The starting design is a 64-residue minibinder that lays its first helix across a β-sheet of the target, a DUF4426 domain-containing protein, with two of its own strands adding contacts alongside.

Target sequence: MVAGFLTTAARAEQMVRYGDYQIHYIAFPSTFLQPEVAKALNIRRSKGIGVINVSVRKERPDGTTEPVSALVKGTATNQVEQQRVLDFQRVEERGGAYSLAQFLFTEGDPLRMDLEVWAEPGGRPFTVTFSTSLYPE

Starting binder: MMVELTKKDKDGNVLTIKVPEELAESAEVQMPILMYLLLDKKKDRKVIVTIDENGNMSAEKEKV

Along the binder's helix, S26, V29 and Q30 gather around target H24, I33 rests against target Y98, and residues 36 to 39 meet the target near Q34. From the binder's strands, I51, M57 and A59 cover a hydrophobic patch formed by target I26, F28 and F32.

Every structure and outcome here is a computational prediction, with no binding measurement behind it. Each step is made on, and compared with, the best design so far, called the incumbent.

## Step 1: S26→I and G55→N

Binder S26, in the helix, hydrogen-bonds to target H24 and the backbone of target Q14. Binder G55, in strand 4, has no lasting target contact.

Predicted binding is much weaker, and the variant cannot be placed reliably on the target. Isoleucine lacks serine's hydrogen-bonding hydroxyl, while replacing glycine could strain the binder's fold. Either might be responsible.

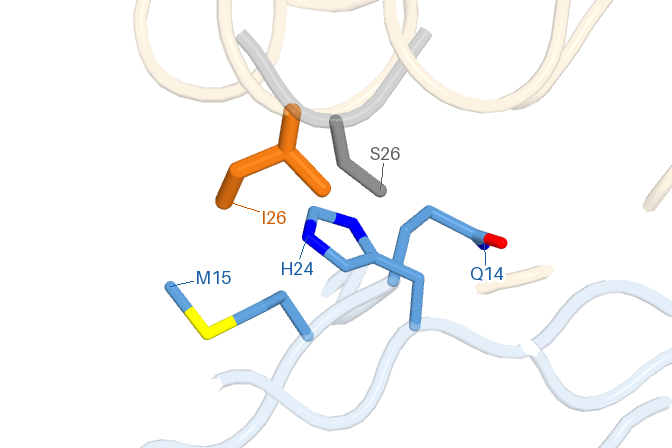
Binder S26→I beside target Q14, M15 and H24, with the old side chain gray, the new one orange and target residues blue. Each close-up shows one of several predicted models, with close polar atoms joined by dashes; the text counts only contacts that most of the models share.

## Step 2: I51→Y and N56→S

Binder I51, in strand 3, lies against target Q14 and I26, while binder N56, in strand 4, only grazes target S133.

The pair underperforms in silico, leaving no dependable binding geometry to inspect. Tyrosine may be too bulky for the space beside target I26, although its effect cannot be separated from the serine's.

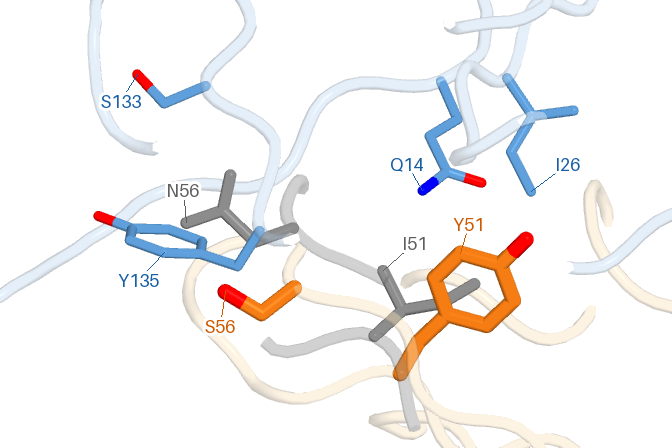
Binder I51→Y and N56→S with target Q14, I26, S133 and Y135.

## Step 3: N56→H

Binder N56, with its glancing contact to target S133, now changes alone.

Predicted binding is essentially unchanged, so the starting design remains the incumbent. The histidine leans against target Y135 to no evident benefit, which suggests that this peripheral position contributes little.

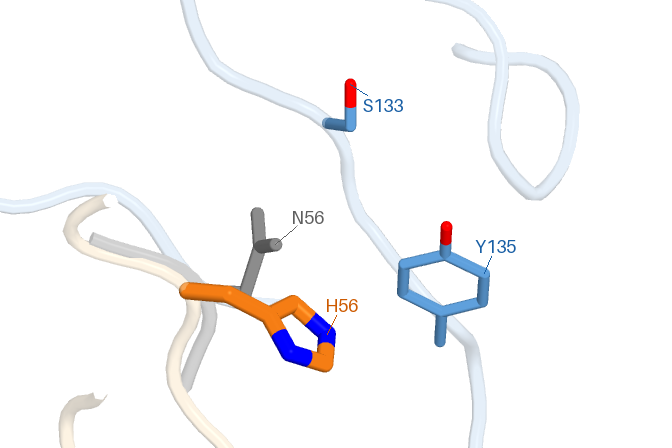
Binder N56→H near target S133 and Y135.

## Step 4: S26→T and Q30→M

These binder positions are one helical turn apart. S26 hydrogen-bonds to target H24 and the Q14 backbone, and Q30 lies over target H24 and I26.

The modelled interface improves, and this variant becomes the incumbent. T26 keeps the hydrogen bond to target H24 and also nestles against it, though the Q14 bond is absent from this model. M30 spreads across target H24, Y25, I26 and N53. Elsewhere, binder E25 gains a hydrogen bond to target Q22, while binder Y36 and L39 lose backbone bonds to target Q34.

Threonine plausibly adds nonpolar surface while preserving the hydroxyl, and flexible methionine may cover the sheet better than a polar amide. The credit belongs to the pair.

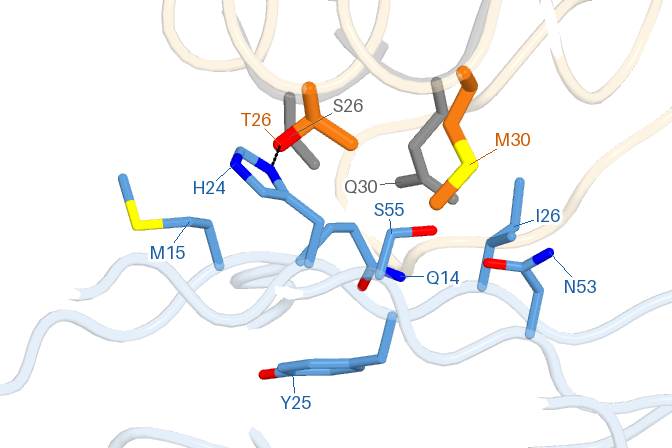
Binder Q30→M and S26→T among target Q14, M15, H24, Y25, I26, N53 and S55.

## Step 5: K42→Q and I51→V

In the incumbent, binder K42 sits in the loop after the helix and touches target Q34. Binder I51 contacts target I26.

Predicted binding is weaker. Q42 adds a hydrogen bond to target Q34, but V51 only skims target Q14 and I26. The shorter valine may loosen the hydrophobic packing, and glutamine gives up a positive charge that can pair with target E36, as it does in the starting design.

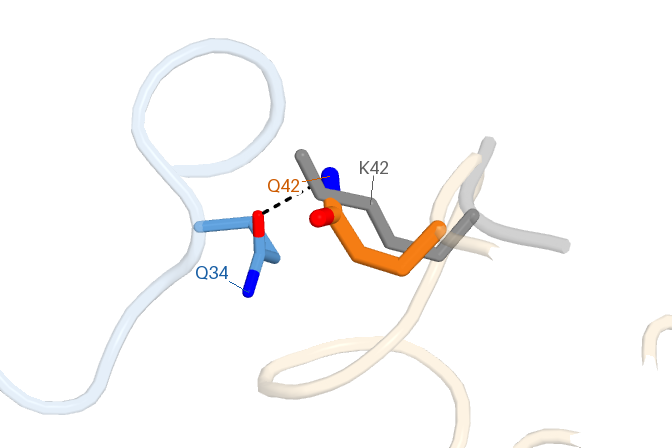
Binder K42→Q next to target Q34.

## Step 6: L38→T and M57→L

Binder L38, at the end of the helix, here makes a backbone hydrogen bond to target Q34. Binder M57, in strand 4, covers target I26, F28 and F32.

The variant performs on a par with the incumbent in silico and is not kept. T38 touches target F32, and L57 meets the same patch as methionine. Both substitutions could be neutral, or their effects could cancel.

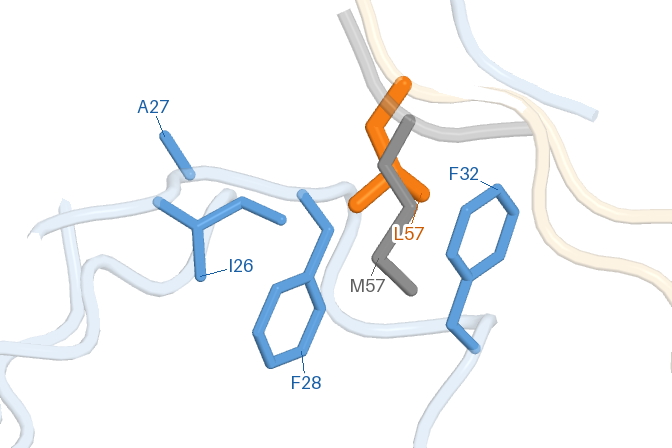
Binder M57→L against target I26, A27, F28 and F32.

## Step 7: P32→I and M57→I

Binder P32 lies within the helix with no consistent target contact, and binder M57 rests on target I26, F28 and F32.

The modelled interface deteriorates sharply. I32 just reaches target R94 and I57 retains methionine's partners, so the contacts do not explain the loss. Removing proline might reshape the helix, or isoleucine's branching close to the backbone might fit poorly at 57.

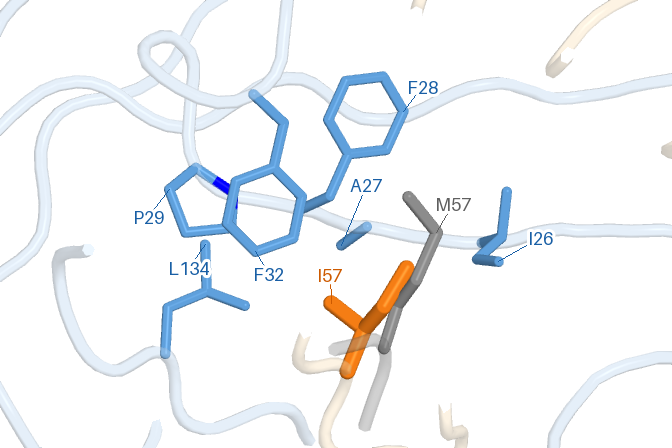
Binder M57→I with target I26, A27, F28, P29, F32 and L134.

## Step 8: I33→T

Binder I33 projects from the helix onto target Y98.

Threonine underperforms in silico. It still touches Y98, but being smaller, it probably covers less of the aromatic ring and leaves this part of the interface less well filled.

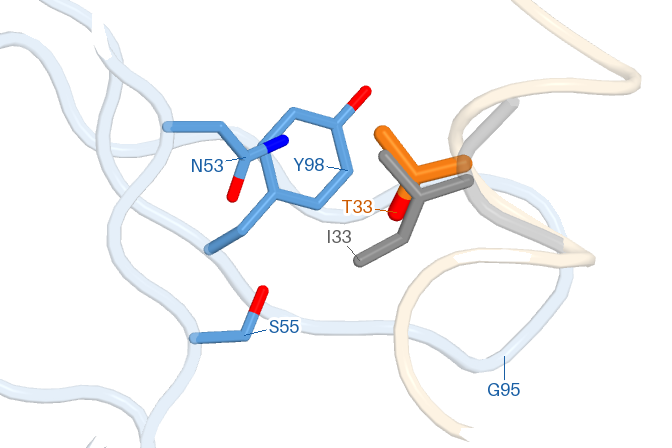
Binder I33→T near target N53, S55, G95 and Y98.

## Step 9: M30→E and I33→F

Binder M30 spans target H24, Y25, I26 and N53, and binder I33 contacts target Y98.

Predicted binding is weaker for the pair. E30 keeps target I26 and hydrogen-bonds to target N53 and S55, but gives up H24 and Y25. F33 reaches widely, to target N53, V91, E93, Y98 and L100. The new bonds may not repay the cost of stripping water from a carboxylate, or the phenyl ring may crowd the sheet. Touching more residues does not guarantee a better fit.

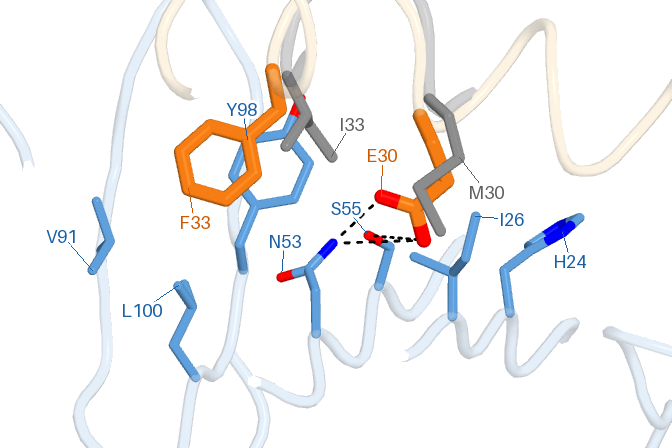
Binder M30→E and I33→F over target H24, I26, N53, S55, V91, Y98 and L100.

## Step 10: M57→L

The leucine from step 6 is tried alone, again replacing the binder methionine that covers target I26, F28 and F32.

It outperforms the incumbent in silico and is carried forward. The partners are the same, so the gain may lie in shape: leucine is similarly hydrophobic but has less flexibility to lose on binding. The comparison also suggests that L38→T offset this benefit in step 6.

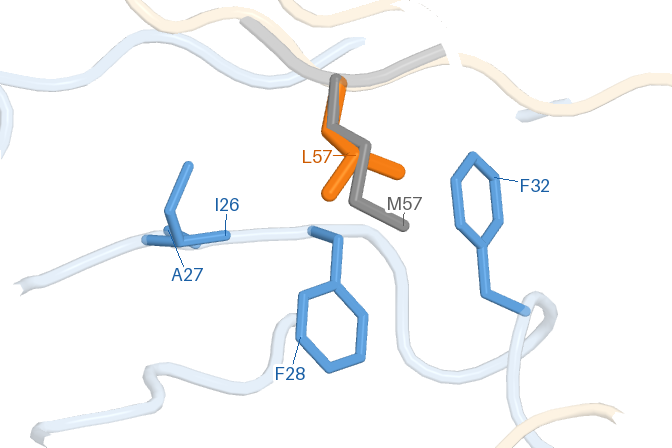
Binder M57→L at the patch of target I26, A27, F28 and F32.

## Step 11: E53→I and A59→V

Binder E53, in the loop between strands 3 and 4, shares a backbone hydrogen bond with target A12. Binder A59, in strand 4, touches target F32.

Predicted binding is stronger, and both substitutions join the incumbent. I53 lies against target E13 instead of bonding to A12, and V59 stays on F32. Removing a negative charge near E13 may help. So may valine, which suits a β-strand and offers F32 more hydrophobic surface, but neither change is tested alone.

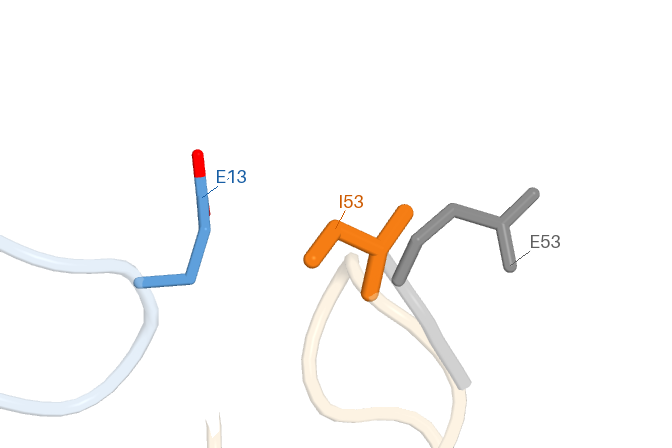
Binder E53→I beside target E13.

## Step 12: Y36→M and L57→F

Binder Y36, late in the helix, contacts target V37 and E93 and makes a backbone hydrogen bond to target Q34. Binder L57 sits on target I26, F28 and F32.

This variant underperforms badly in silico. M36 keeps the Q34 bond and the E93 contact but loses target V37, while F57 has the same partners as leucine. Losing the ring at 36, overfilling the space at 57, or both could account for the drop.

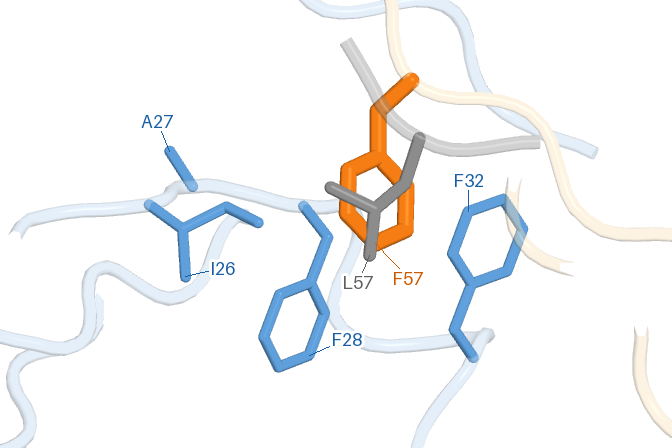
Binder L57→F against target I26, A27, F28 and F32.

## Step 13: Y36→L and L38→H

Binder Y36 bridges target V37 and E93, with its backbone bonded to target Q34. Binder L38 lies against target F28 and F32.

The modelled interface deteriorates severely. L36 holds on to target Q34 and V37 but no longer reaches E93, and H38 only brushes target F32 and Q34. Binder I33 shifts off target Y98, and the salt bridges from binder E25 to target R17 and from binder K42 to target E36 disappear. Thinner hydrophobic packing at this end may unseat the whole helix.

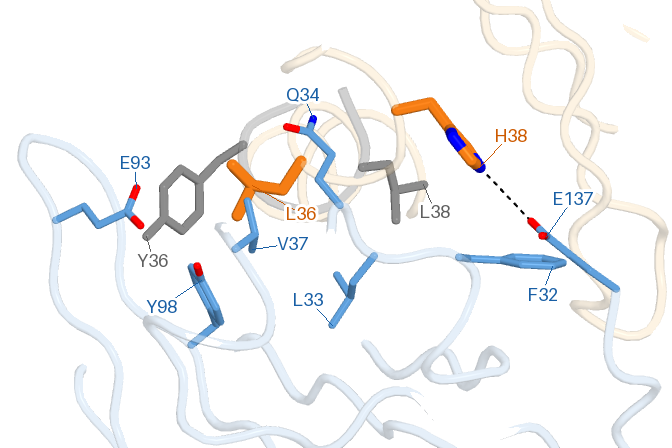
Binder Y36→L and L38→H with target F32, L33, Q34, V37, E93, Y98 and E137.

## Step 14: P32→T and L38→Y

In the current incumbent, binder P32 touches target G95, and binder L38 meets target F28 and F32.

Predicted binding is far weaker, with no trustworthy placement of the binder. Tyrosine may not fit against the two phenylalanines. This is also the second large loss involving proline's removal, though both come with another substitution.

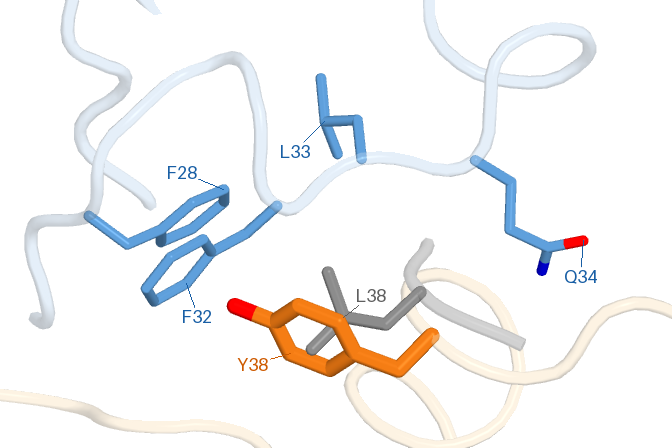
Binder L38→Y beside target F28, F32, L33 and Q34.

## Step 15: I33→F and L37→E

Binder I33 rests on target Y98. A turn further along, binder L37 contacts target L33 and L100 and shares a backbone hydrogen bond with target Q34.

The modelled interface deteriorates markedly. F33 touches target F28, N53, Y98 and L100. E37 keeps the backbone bond, touches target V37 and hydrogen-bonds to target Y98, but it abandons both target leucines and lands near the negative charge of target E93. Binder Y36 also loses its side-chain contacts. Repulsion and lost hydrophobic packing are plausible causes, although F33 may share the blame.

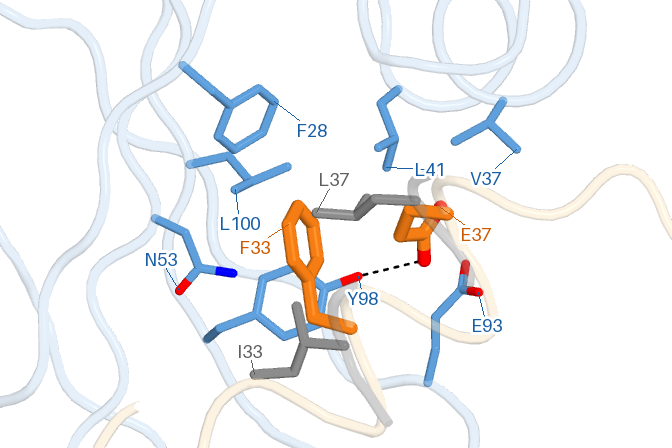
Binder L37→E and I33→F among target F28, V37, L41, N53, E93, Y98 and L100.

## Step 16: M30→E and L39→V

Binder M30 covers target H24, Y25, I26 and N53. Binder L39, just past the helix, hydrogen-bonds through its backbone to target Q34.

The pair underperforms by a wide margin in silico, and its position on the target is uncertain. Together with step 9, this hints that a charge is unwelcome at 30, but valine could also disturb the backbone that meets Q34.

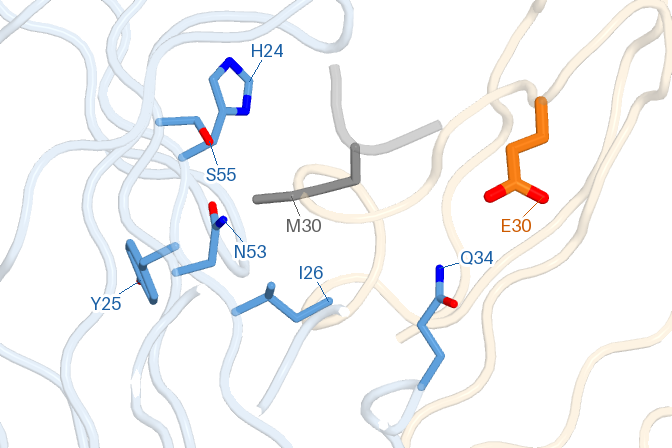
Binder M30→E, with the variant overlaid on the earlier design's pose, near target H24, Y25, I26, Q34, N53 and S55.

## Step 17: Y36→F

This removes only the hydroxyl from binder Y36, which contacts target V37 and E93 and bonds through its backbone to target Q34.

The modelled interface holds steady, and the incumbent keeps its tyrosine. F36 reproduces all of those contacts, so the hydroxyl appears dispensable.

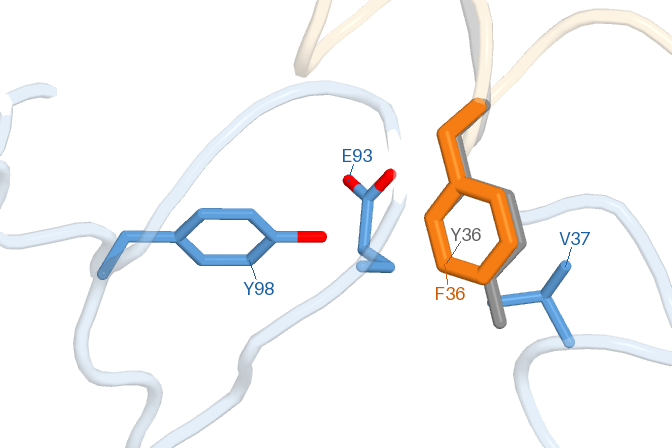
Binder Y36→F with target V37, E93 and Y98.

## Step 18: I33→Q

Binder I33, lying against target Y98, is exchanged for a longer, polar residue.

Predicted binding stays about level, and the substitution is not adopted. Q33 still touches Y98 and adds hydrogen bonds to target N53 and S55. Unlike threonine, it apparently has the reach to find partners that make up for its polarity.

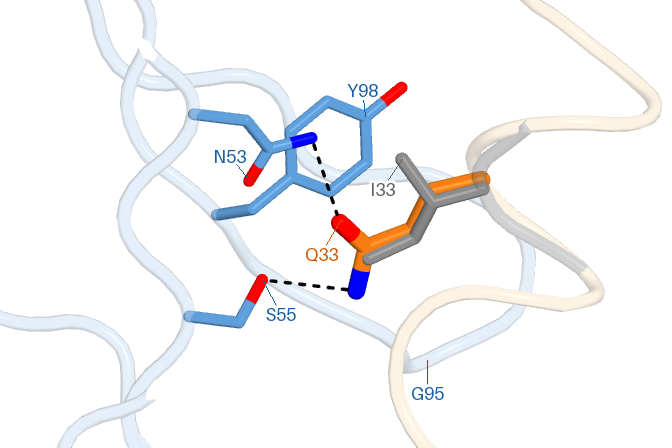
Binder I33→Q near target N53, S55, G95 and Y98.

## The final design and what the target wants

The best design overall comes from step 11 and carries S26→T, Q30→M, E53→I, A59→V and M57→L. Its predicted binding is much stronger than the starting design's, and its interface is modelled with confidence.

Final binder: MMVELTKKDKDGNVLTIKVPEELAETAEVMMPILMYLLLDKKKDRKVIVTIDINGNLSVEKEKV

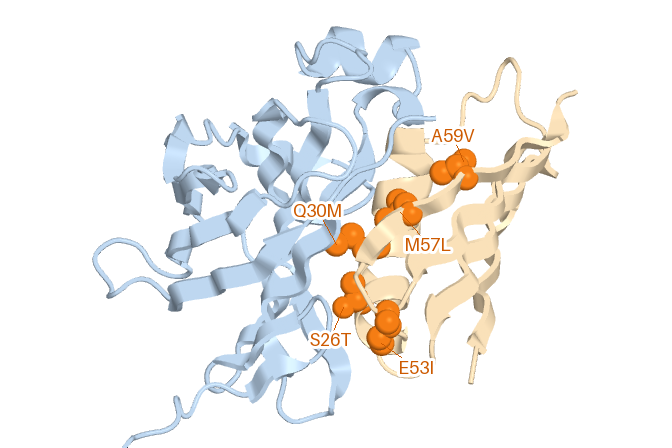
The whole final complex, with the target pale blue, the binder pale orange and the side chains that differ from the start as orange spheres.

The predictions favor closely fitting, medium-sized hydrophobic residues over target I26, F28 and F32: binder L38, I51, L57 and V59. Leucine at 57 is the only gain isolated to one substitution.

Along the binder's helix, they favor a small hydroxyl-bearing residue at 26 for target H24, methionine at 30 across the sheet, and leucine at 37 against target L33 and L100. Position 33 accepts isoleucine or glutamine beside target Y98, but fares worse with the shorter threonine. Position 36 takes either tyrosine or phenylalanine between target V37 and E93. Around this core, the best model has backbone hydrogen bonds to target Q34 and salt bridges from binder E25 to target R17 and binder K42 to target E36.

The predictions argue against acidic residues at binder positions 30, 37 and 53, aromatic rings at 33, 38, 51 and 57, and replacing binder P32. These warnings come from paired substitutions, so each is tentative. Overall, the modelled target rewards well-fitted nonpolar surface more consistently than added hydrogen bonds.